The binder covered a largely helical surface of the Sphingomonas flagellar export protein FliJ, where hydrophobic side chains from the N-terminal and C-terminal regions lie among polar and charged ones.

Target: MKTPYDTALRVTDRQLDQVRAAIGHAIEELQRVELAQRAIDAAMRRESAASGSDHRLLTEHFFVRARADRQRLRERRALAHAQLEDLRRQAVDCYGSRTAIENAADSFREEALRVEATAEQMATDDRIGARAGRLRRASPRP

The starting 65-residue minibinder met this surface with two helices and their connecting loop.

Starting binder: MSSSSSLSDEERRRKARKILKHMVRMKAIIEKLEKIVSPSGPAGIEEMKREYEEMKKEYEELKKQ

Here is the predicted structure of the unmutated complex.
């Protein structure tokens, strides 16, 4: 049965699908950042273990770059986490809206069925009343 | 059929009340969905707004009678 909420349901479903896809992308970004962080941390540990006094200048340039890259990754992680938190909130809101719209559509369908049933009962009562009226005219009244 | 234009005053008022109820619900739904960020743009929301305006026109016509 068609309801005035059918377009709203389609919009909400599309929004939910888009939010779910964006959540997946944010999770993939977090995974990439975590792998890159592990790689930098491991490289810094290897360089620290291998360092001798003979290579101090090269070691210092490595650590300057490594610390800069680690900071950039911390910033990427913070942005991805903030985006994921916002997307999770959007998903909750979208799902709640979908549920509320489903309930409104269900209420509309239930009301339409009640109106149809009432119209059928009133038509039946009119037929009974018309038949009863013919019986009263044909014989003395009770 | 020629009977489609002859709603009683009571039927018009009942229909107007039903339309008003759904207009209020639809307005709230449109406002809520506009707050949800979506990369797909507003096409579906604009369709909902057009449907709301159609309900509003029908409501106002029923109220004129």
């Amino acid at each position: 049965m068609k309801t005035p909420y059918d377009t709203a349901l389609r919009v909400t479903d599309r929004q939910l699908d888009q939010v779910r896809a964006a959540i997946g992308h944010a999770i993939e970004e977090l995974q990439r950042v975590e792998l890159a962080q592990r790689a930098i941390d491991a490289a810094m540990r290897r360089e620290s273990a291998a360092s001798g006094s003979d290579h101090r200048l090269l070691t210092e340039h490595f650590f300057v770059r490594a610390r800069a890259d680690r900071q950039r990754l911390r910033e990427r992680r913070a942005l991805a986490h903030a985006q994921l938190e916002d997307l999770r909130r959007q998903a909750v809101d979208c799902y709640g809206s979908r549920t509320a719209i489903e309930n409104a559509a269900d209420s509309f369908r239930e009301e339409a069925l009640r109106v149809e049933a009432t119209a059928e009962q009133m038509a039946t009562d009119d037929r009974i009343g018309a038949r009863a009226g013919r019986l009263r005219r044909a014989s003395p009244r009770p | 059929m020629s009977s489609s234009s002859s709603l009683s005053d009571e039927e018009r008022r009942r229909k107007a009340r039903k339309i008003l109820k759904h207009m209020v619900r639809m307005k709230a739904i449109i406002e809520k969905l506009e707050k949800i960020v979506s990369p797909s743009g507003p096409a579906g929301i604009e369709e909902m707004k057009r449907e709301y305006e159609e309900m509003k026109k029908e409501y106002e016509e029923l109220k004129k009678q």

All structures and outcomes here reflect a computational prediction of the interface, not a laboratory measurement. Each step mutated the template, meaning the best design up to that point.

## Step 1: Both helices

The mutations were arginine 14 to proline, histidine 22 to phenylalanine and glutamate 47 to tyrosine. Binder Arg14 had no steady contact, His22 hydrogen-bonded to target Tyr5 and touched Phe108, and Glu47 rested on target Thr7. The predicted verdict was a large loss. No reliable binding arrangement emerged. Proline may have disrupted helix 1, and phenylalanine cannot form the histidine's hydrogen bond.

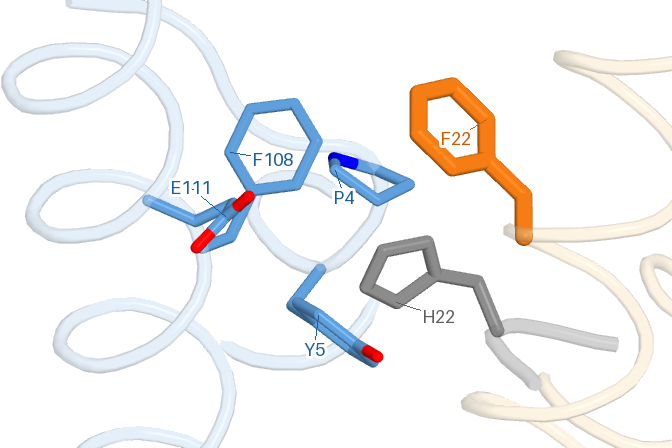
Histidine 22 to phenylalanine near target Tyr5 and Phe108, with the old side chain gray, the new one orange and target residues blue. Only one of the repeated predictions is pictured each time, with dashes for its possible hydrogen bonds; a bond that most other predictions lack is treated as absent in the text.

## Step 2: Around the loop

This step changed arginine 14 to methionine, proline 39 to phenylalanine and glycine 44 to aspartate. Binder Arg14 lacked a partner, Pro39 touched target Gln18, and Gly44 grazed target Thr7, Val11 and Arg14. The mutant was classified as affinity-neutral in the prediction and set aside. Phe39 reached target Gln18, Val19 and Leu87, and Asp44 formed a salt bridge with target Arg14, so the contacts did not explain the tie.

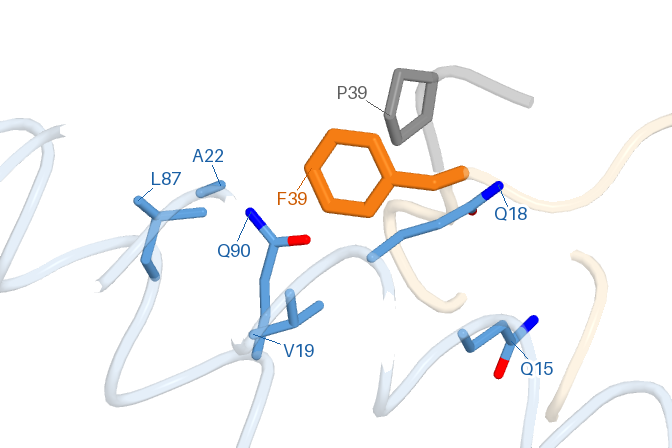
Proline 39 to phenylalanine near target Gln18, Val19 and Leu87.

## Step 3: His22 and helix 2

Histidine 22 to phenylalanine accompanied isoleucine 45 to phenylalanine, glutamate 47 to aspartate and glutamate 51 to arginine. His22 and Glu51 hydrogen-bonded to target Tyr5 and Thr7 respectively, Glu47 touched that threonine, and Ile45 grazed target Val11. Relative to the template, predicted affinity was greatly lowered. The binder could not be placed confidently. The histidine replacement, shared with step 1, was a suspect but was never isolated.

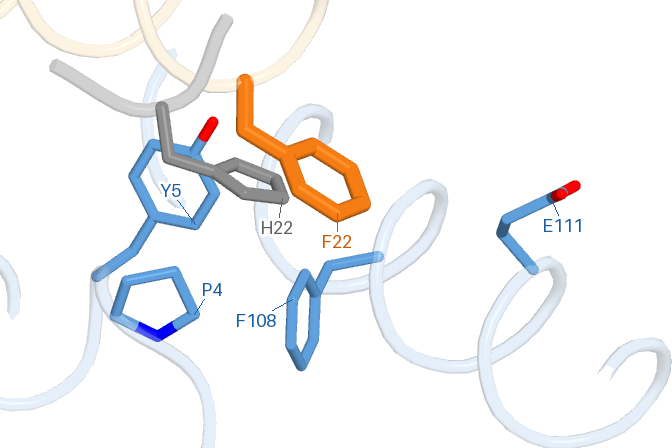
Histidine 22 to phenylalanine beside target Tyr5, Phe108 and Glu111.

## Step 4: Along helix 1

The mutations were methionine 26 to isoleucine, leucine 33 to proline and valine 37 to threonine. Met26 lay against target Tyr5, Leu33 contacted target Val11 and Gln15, and Val37 brushed target Gln90. Against the template, the variant lost heavily on predicted affinity. Its placement was uncertain, plausibly because proline interrupts a helix's backbone hydrogen bonds.

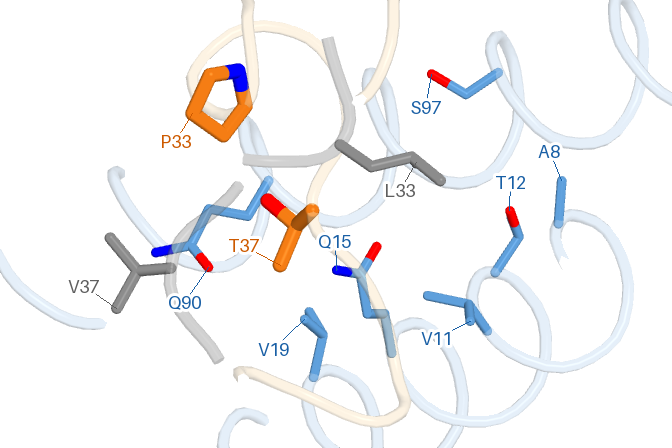
Leucine 33 to proline and valine 37 to threonine, overlaid on the earlier pose near target Val11, Gln15 and Gln90.

## Step 5: Helices and loop

This step changed arginine 25 to leucine, methionine 26 to histidine, serine 40 to asparagine and glutamate 47 to phenylalanine. Arg25 and Met26 contacted target Tyr5, Ser40 grazed target Arg14 and Gln18, and Glu47 touched target Thr7. This binder was predicted to be a far weaker hit than the template. No dependable complex resulted, perhaps because packing around target Tyr5 was disturbed.

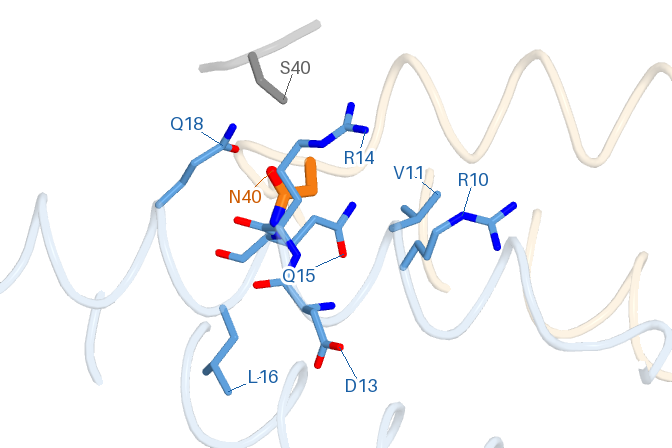
Serine 40 to asparagine, overlaid on the earlier pose near target Arg14 and Gln18.

## Step 6: Positions 26, 33 and 47

Methionine 26 to tryptophan, leucine 33 to serine and glutamate 47 to lysine replaced residues touching target Tyr5, Val11 and Thr7, respectively. The computed verdict was a large loss. The binding geometry was unresolved. Tryptophan may have been too bulky, or serine too small and polar to replace leucine.

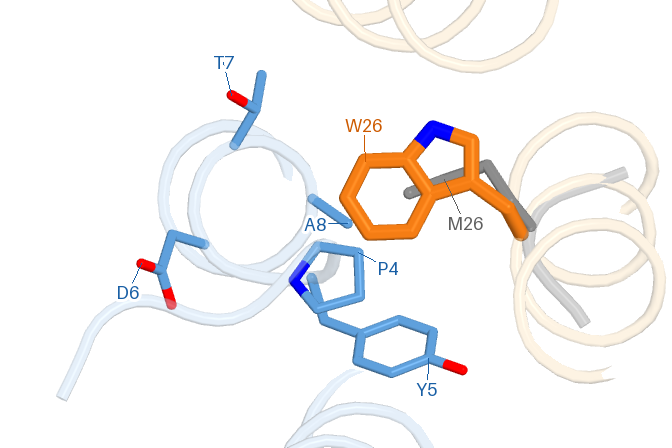
Methionine 26 to tryptophan, overlaid on the earlier pose near target Pro4 and Tyr5.

## Step 7: Positions 29, 32 and 33

The mutations were isoleucine 29 to glutamate, lysine 32 to isoleucine and leucine 33 to valine. Ile29 covered target Tyr5 and Ile101, Lys32 met target Ser97, and Leu33 touched target Val11. The prediction classified the mutant as strongly affinity-reducing. No convincing interface remained, possibly because glutamate put a charge against hydrophobic surface.

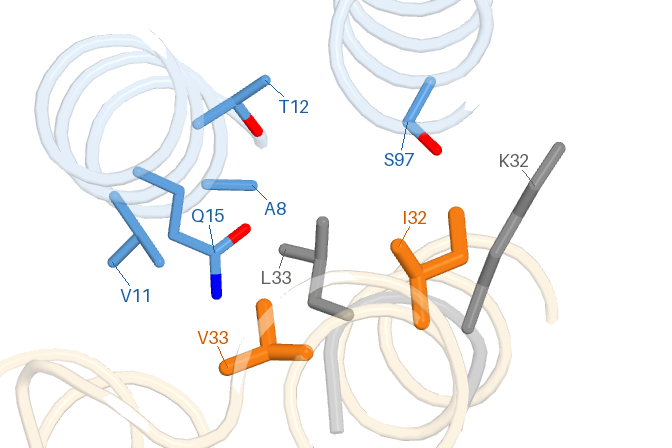
Leucine 33 to valine and lysine 32 to isoleucine, overlaid on the earlier pose near target Val11 and Ser97.

## Step 8: Position 41

Glycine 41 to phenylalanine altered a loop residue without steady target contact. Expected affinity was sharply lowered relative to the template. The binder's position became uncertain. This loop may have relied on glycine's flexibility, at least in the starting sequence.

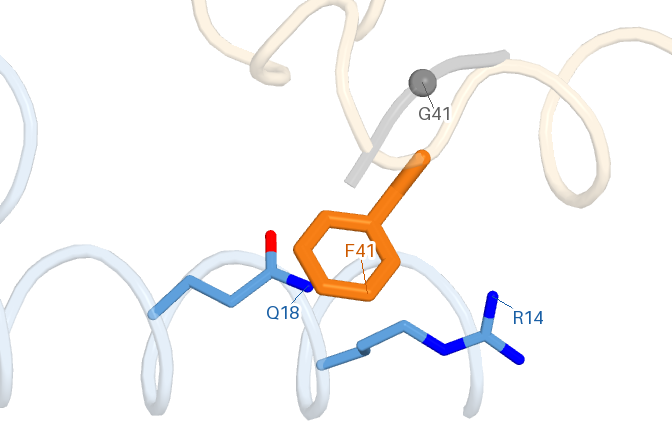
Glycine 41 to phenylalanine, overlaid on the earlier pose near target Arg14 and Gln18.

## Step 9: Leu33 and two glutamates

Leucine 33 to lysine accompanied glutamate 47 to alanine and glutamate 51 to alanine. Leu33 contacted target Val11 and Gln15, and both glutamates met target Thr7. The variant tied on predicted affinity and was not kept. Lys33 retained both partners and hydrogen-bonded to target Thr12, while Ala47 and Ala51 touched target Thr7 and Pro4, respectively. Lysine's long aliphatic stem probably stood in for leucine.

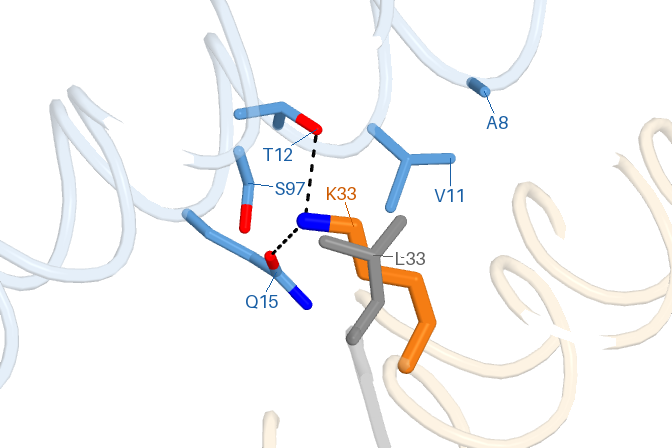
Leucine 33 to lysine near target Val11, Thr12 and Gln15.

## Step 10: Position 18

Lysine 18 to valine changed a helix 1 residue that only skimmed target Glu111 and Val115. This binder was a stronger predicted hit and became the template. Val18 settled against target Glu111, although Leu33 lost its backbone hydrogen bond to target Gln15. Despite the nearby negative charge, the site apparently preferred nonpolar packing to a flexible lysine.

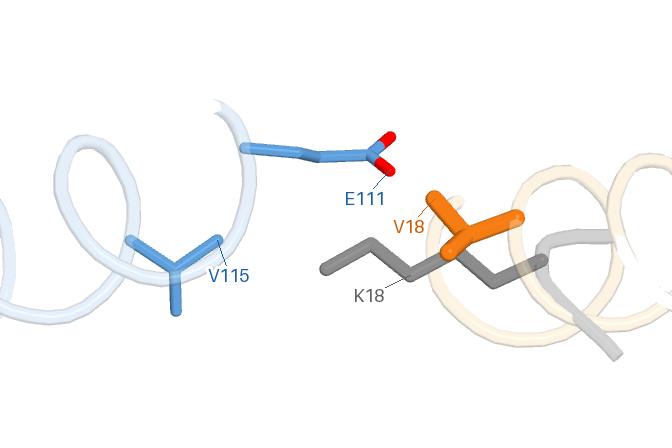
Lysine 18 to valine near target Glu111 and Val115.

## Step 11: Position 32

Lysine 32 to isoleucine, now alone, replaced a helix 1 residue lightly touching target Ser97. The predicted verdict was a loss. Ile32 made the same marginal contact, so the interface offered no clear explanation.

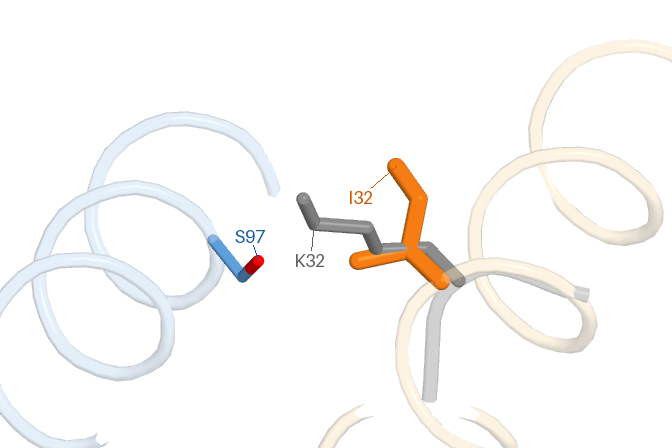
Lysine 32 to isoleucine beside target Ser97.

## Step 12: Positions 18, 26 and 36

Valine 18 to phenylalanine, methionine 26 to leucine and isoleucine 36 to methionine replaced residues touching target Glu111, Tyr5 and Asp93, respectively. The mutant was classified as affinity-enhancing in the prediction and became the template. Phe18 spanned target Phe108, Glu111, Ala112 and Val115, Leu26 covered target Pro4 and Tyr5, and Met36 met target Asp93 and Cys94. The start of helix 1 also engaged target Thr118, Ala119 and Met122. The broad aromatic ring probably contributed, though no mutation was isolated.

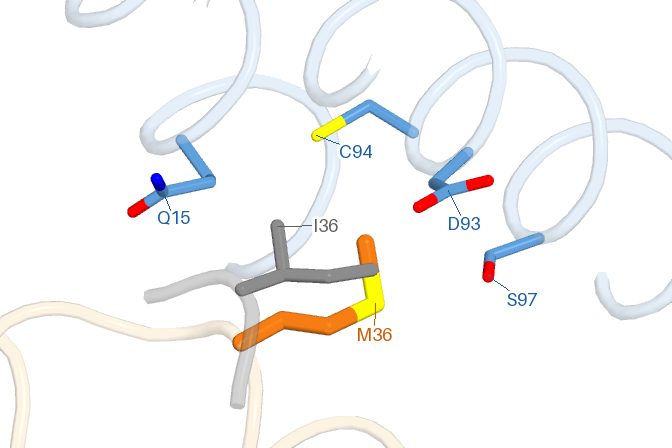
Isoleucine 36 to methionine near target Asp93 and Cys94.

## Step 13: Position 47

Glutamate 47 to threonine shortened a helix 2 side chain that now hydrogen-bonded to target Thr7 and formed a salt bridge with target Arg10. Modelled affinity was neither raised nor lowered, and the template stayed. Thr47 kept only packing against target Thr7, while binder Glu51 regained a hydrogen bond there, which may have compensated.

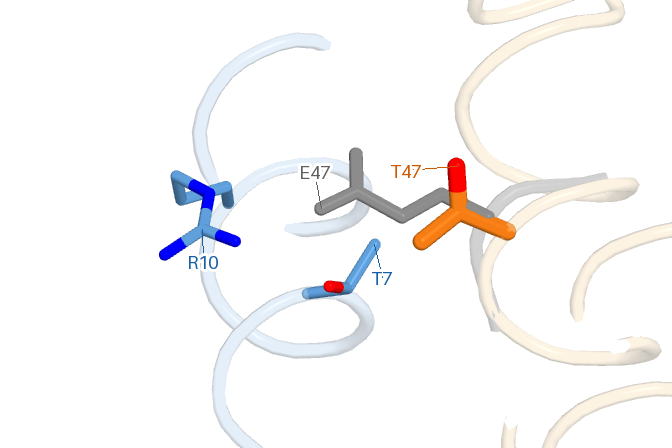
Glutamate 47 to threonine near target Thr7 and Arg10.

## Step 14: Helix 1 and loop

The mutations were arginine 14 to isoleucine, lysine 15 to arginine, serine 40 to lysine and glycine 41 to phenylalanine. Binder Arg14 touched target Thr118, Ser40 grazed target Gln18, and the other two lacked steady contacts. The variant won on predicted affinity and became the template.

Ile14 and Arg15 both lay against target Val115, and Arg15 formed a salt bridge with target Glu116. Lys40 remained peripheral, whereas Phe41 covered target Val11, Arg14, Gln15 and Gln18. Either end of the interface could have supplied the gain. Phe41 alone had fared badly in step 8, so its effect apparently depended on the surrounding sequence.

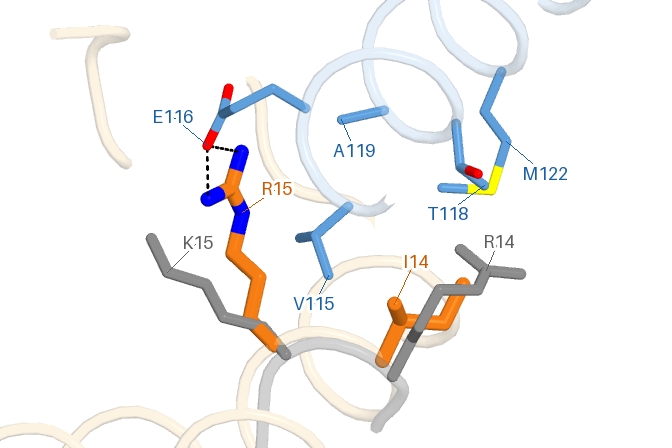
Arginine 14 to isoleucine and lysine 15 to arginine near target Val115, Glu116 and Thr118.

## Step 15: Along helix 2

This step changed glycine 44 to glutamate, glutamate 51 to alanine and glutamate 60 to aspartate. Gly44 skimmed target Thr7 and Val11, Glu51 brushed target Pro4, and Glu60 had no steady contact. This binder was a comparable predicted hit and was not retained. Glu44 packed against target Thr7 and Val11, while Ala51 and Asp60 lacked partners, suggesting peripheral roles.

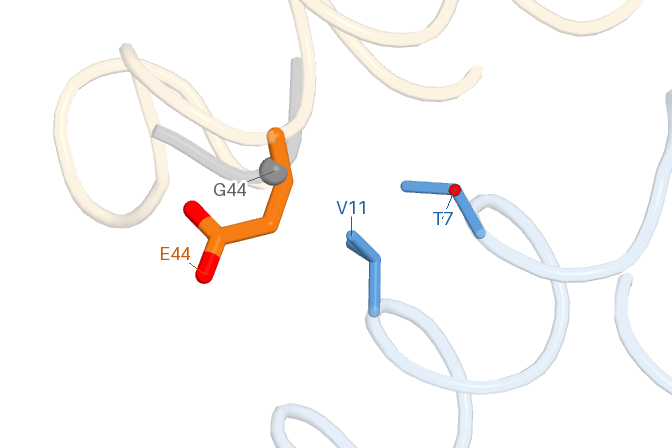
Glycine 44 to glutamate near target Thr7 and Val11.

## Step 16: Position 44

Glycine 44 to glutamate was tested alone, again beside target Thr7 and Val11. The computed verdict was neutral, leaving the template unchanged. Glu44 contacted both residues and formed a salt bridge with target Arg14. As with aspartate in step 2, the cost of desolvating the charges may have offset their pairing.

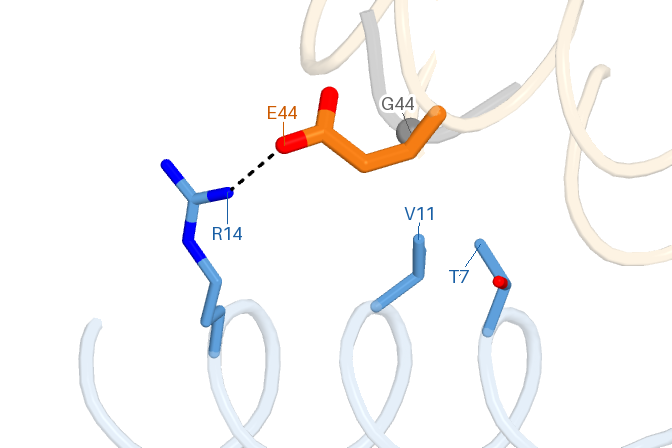
Glycine 44 to glutamate near target Thr7, Val11 and Arg14.

## The final design and the target's preferences

The best design came from step 14, carried the mutations retained from step 12, and was predicted to be far better than the start.

Final binder: MSSSSSLSDEERRIRARFILKHMVRLKAIIEKLEKMVSPKFPAGIEEMKREYEEMKKEYEELKKQ

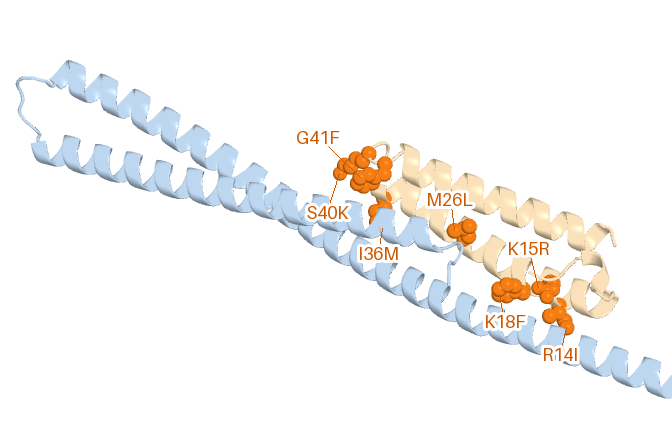
The final complex, with the target pale blue, the binder pale orange and side chains that differ from the start as orange spheres.

The predictions favored a continuous first helix that surrounded target Tyr5 with hydrogen-bonding His22, the long side chain of Arg25, and aliphatic Leu26 and Ile29. Binder position 18 gave the clearest evidence for nonpolar packing, and the best design placed an aromatic ring there, between target Phe108 and Val115. Nearby, binder Ile14 added hydrophobic contact, while Arg15 and Lys21 paired with target Glu116 and Glu111. At the other end, the favored binder had a long aliphatic segment at position 33, methionine at 36 and, in a suitable sequence context, phenylalanine at 41.

The predictions disfavored isoleucine at binder position 32 and Phe41 alone in the starting sequence. They also disfavored combinations that put proline in helix 1, removed His22 or charged position 29. Adding salt bridges from helix 2 brought no predicted benefit, and removing one had no evident cost.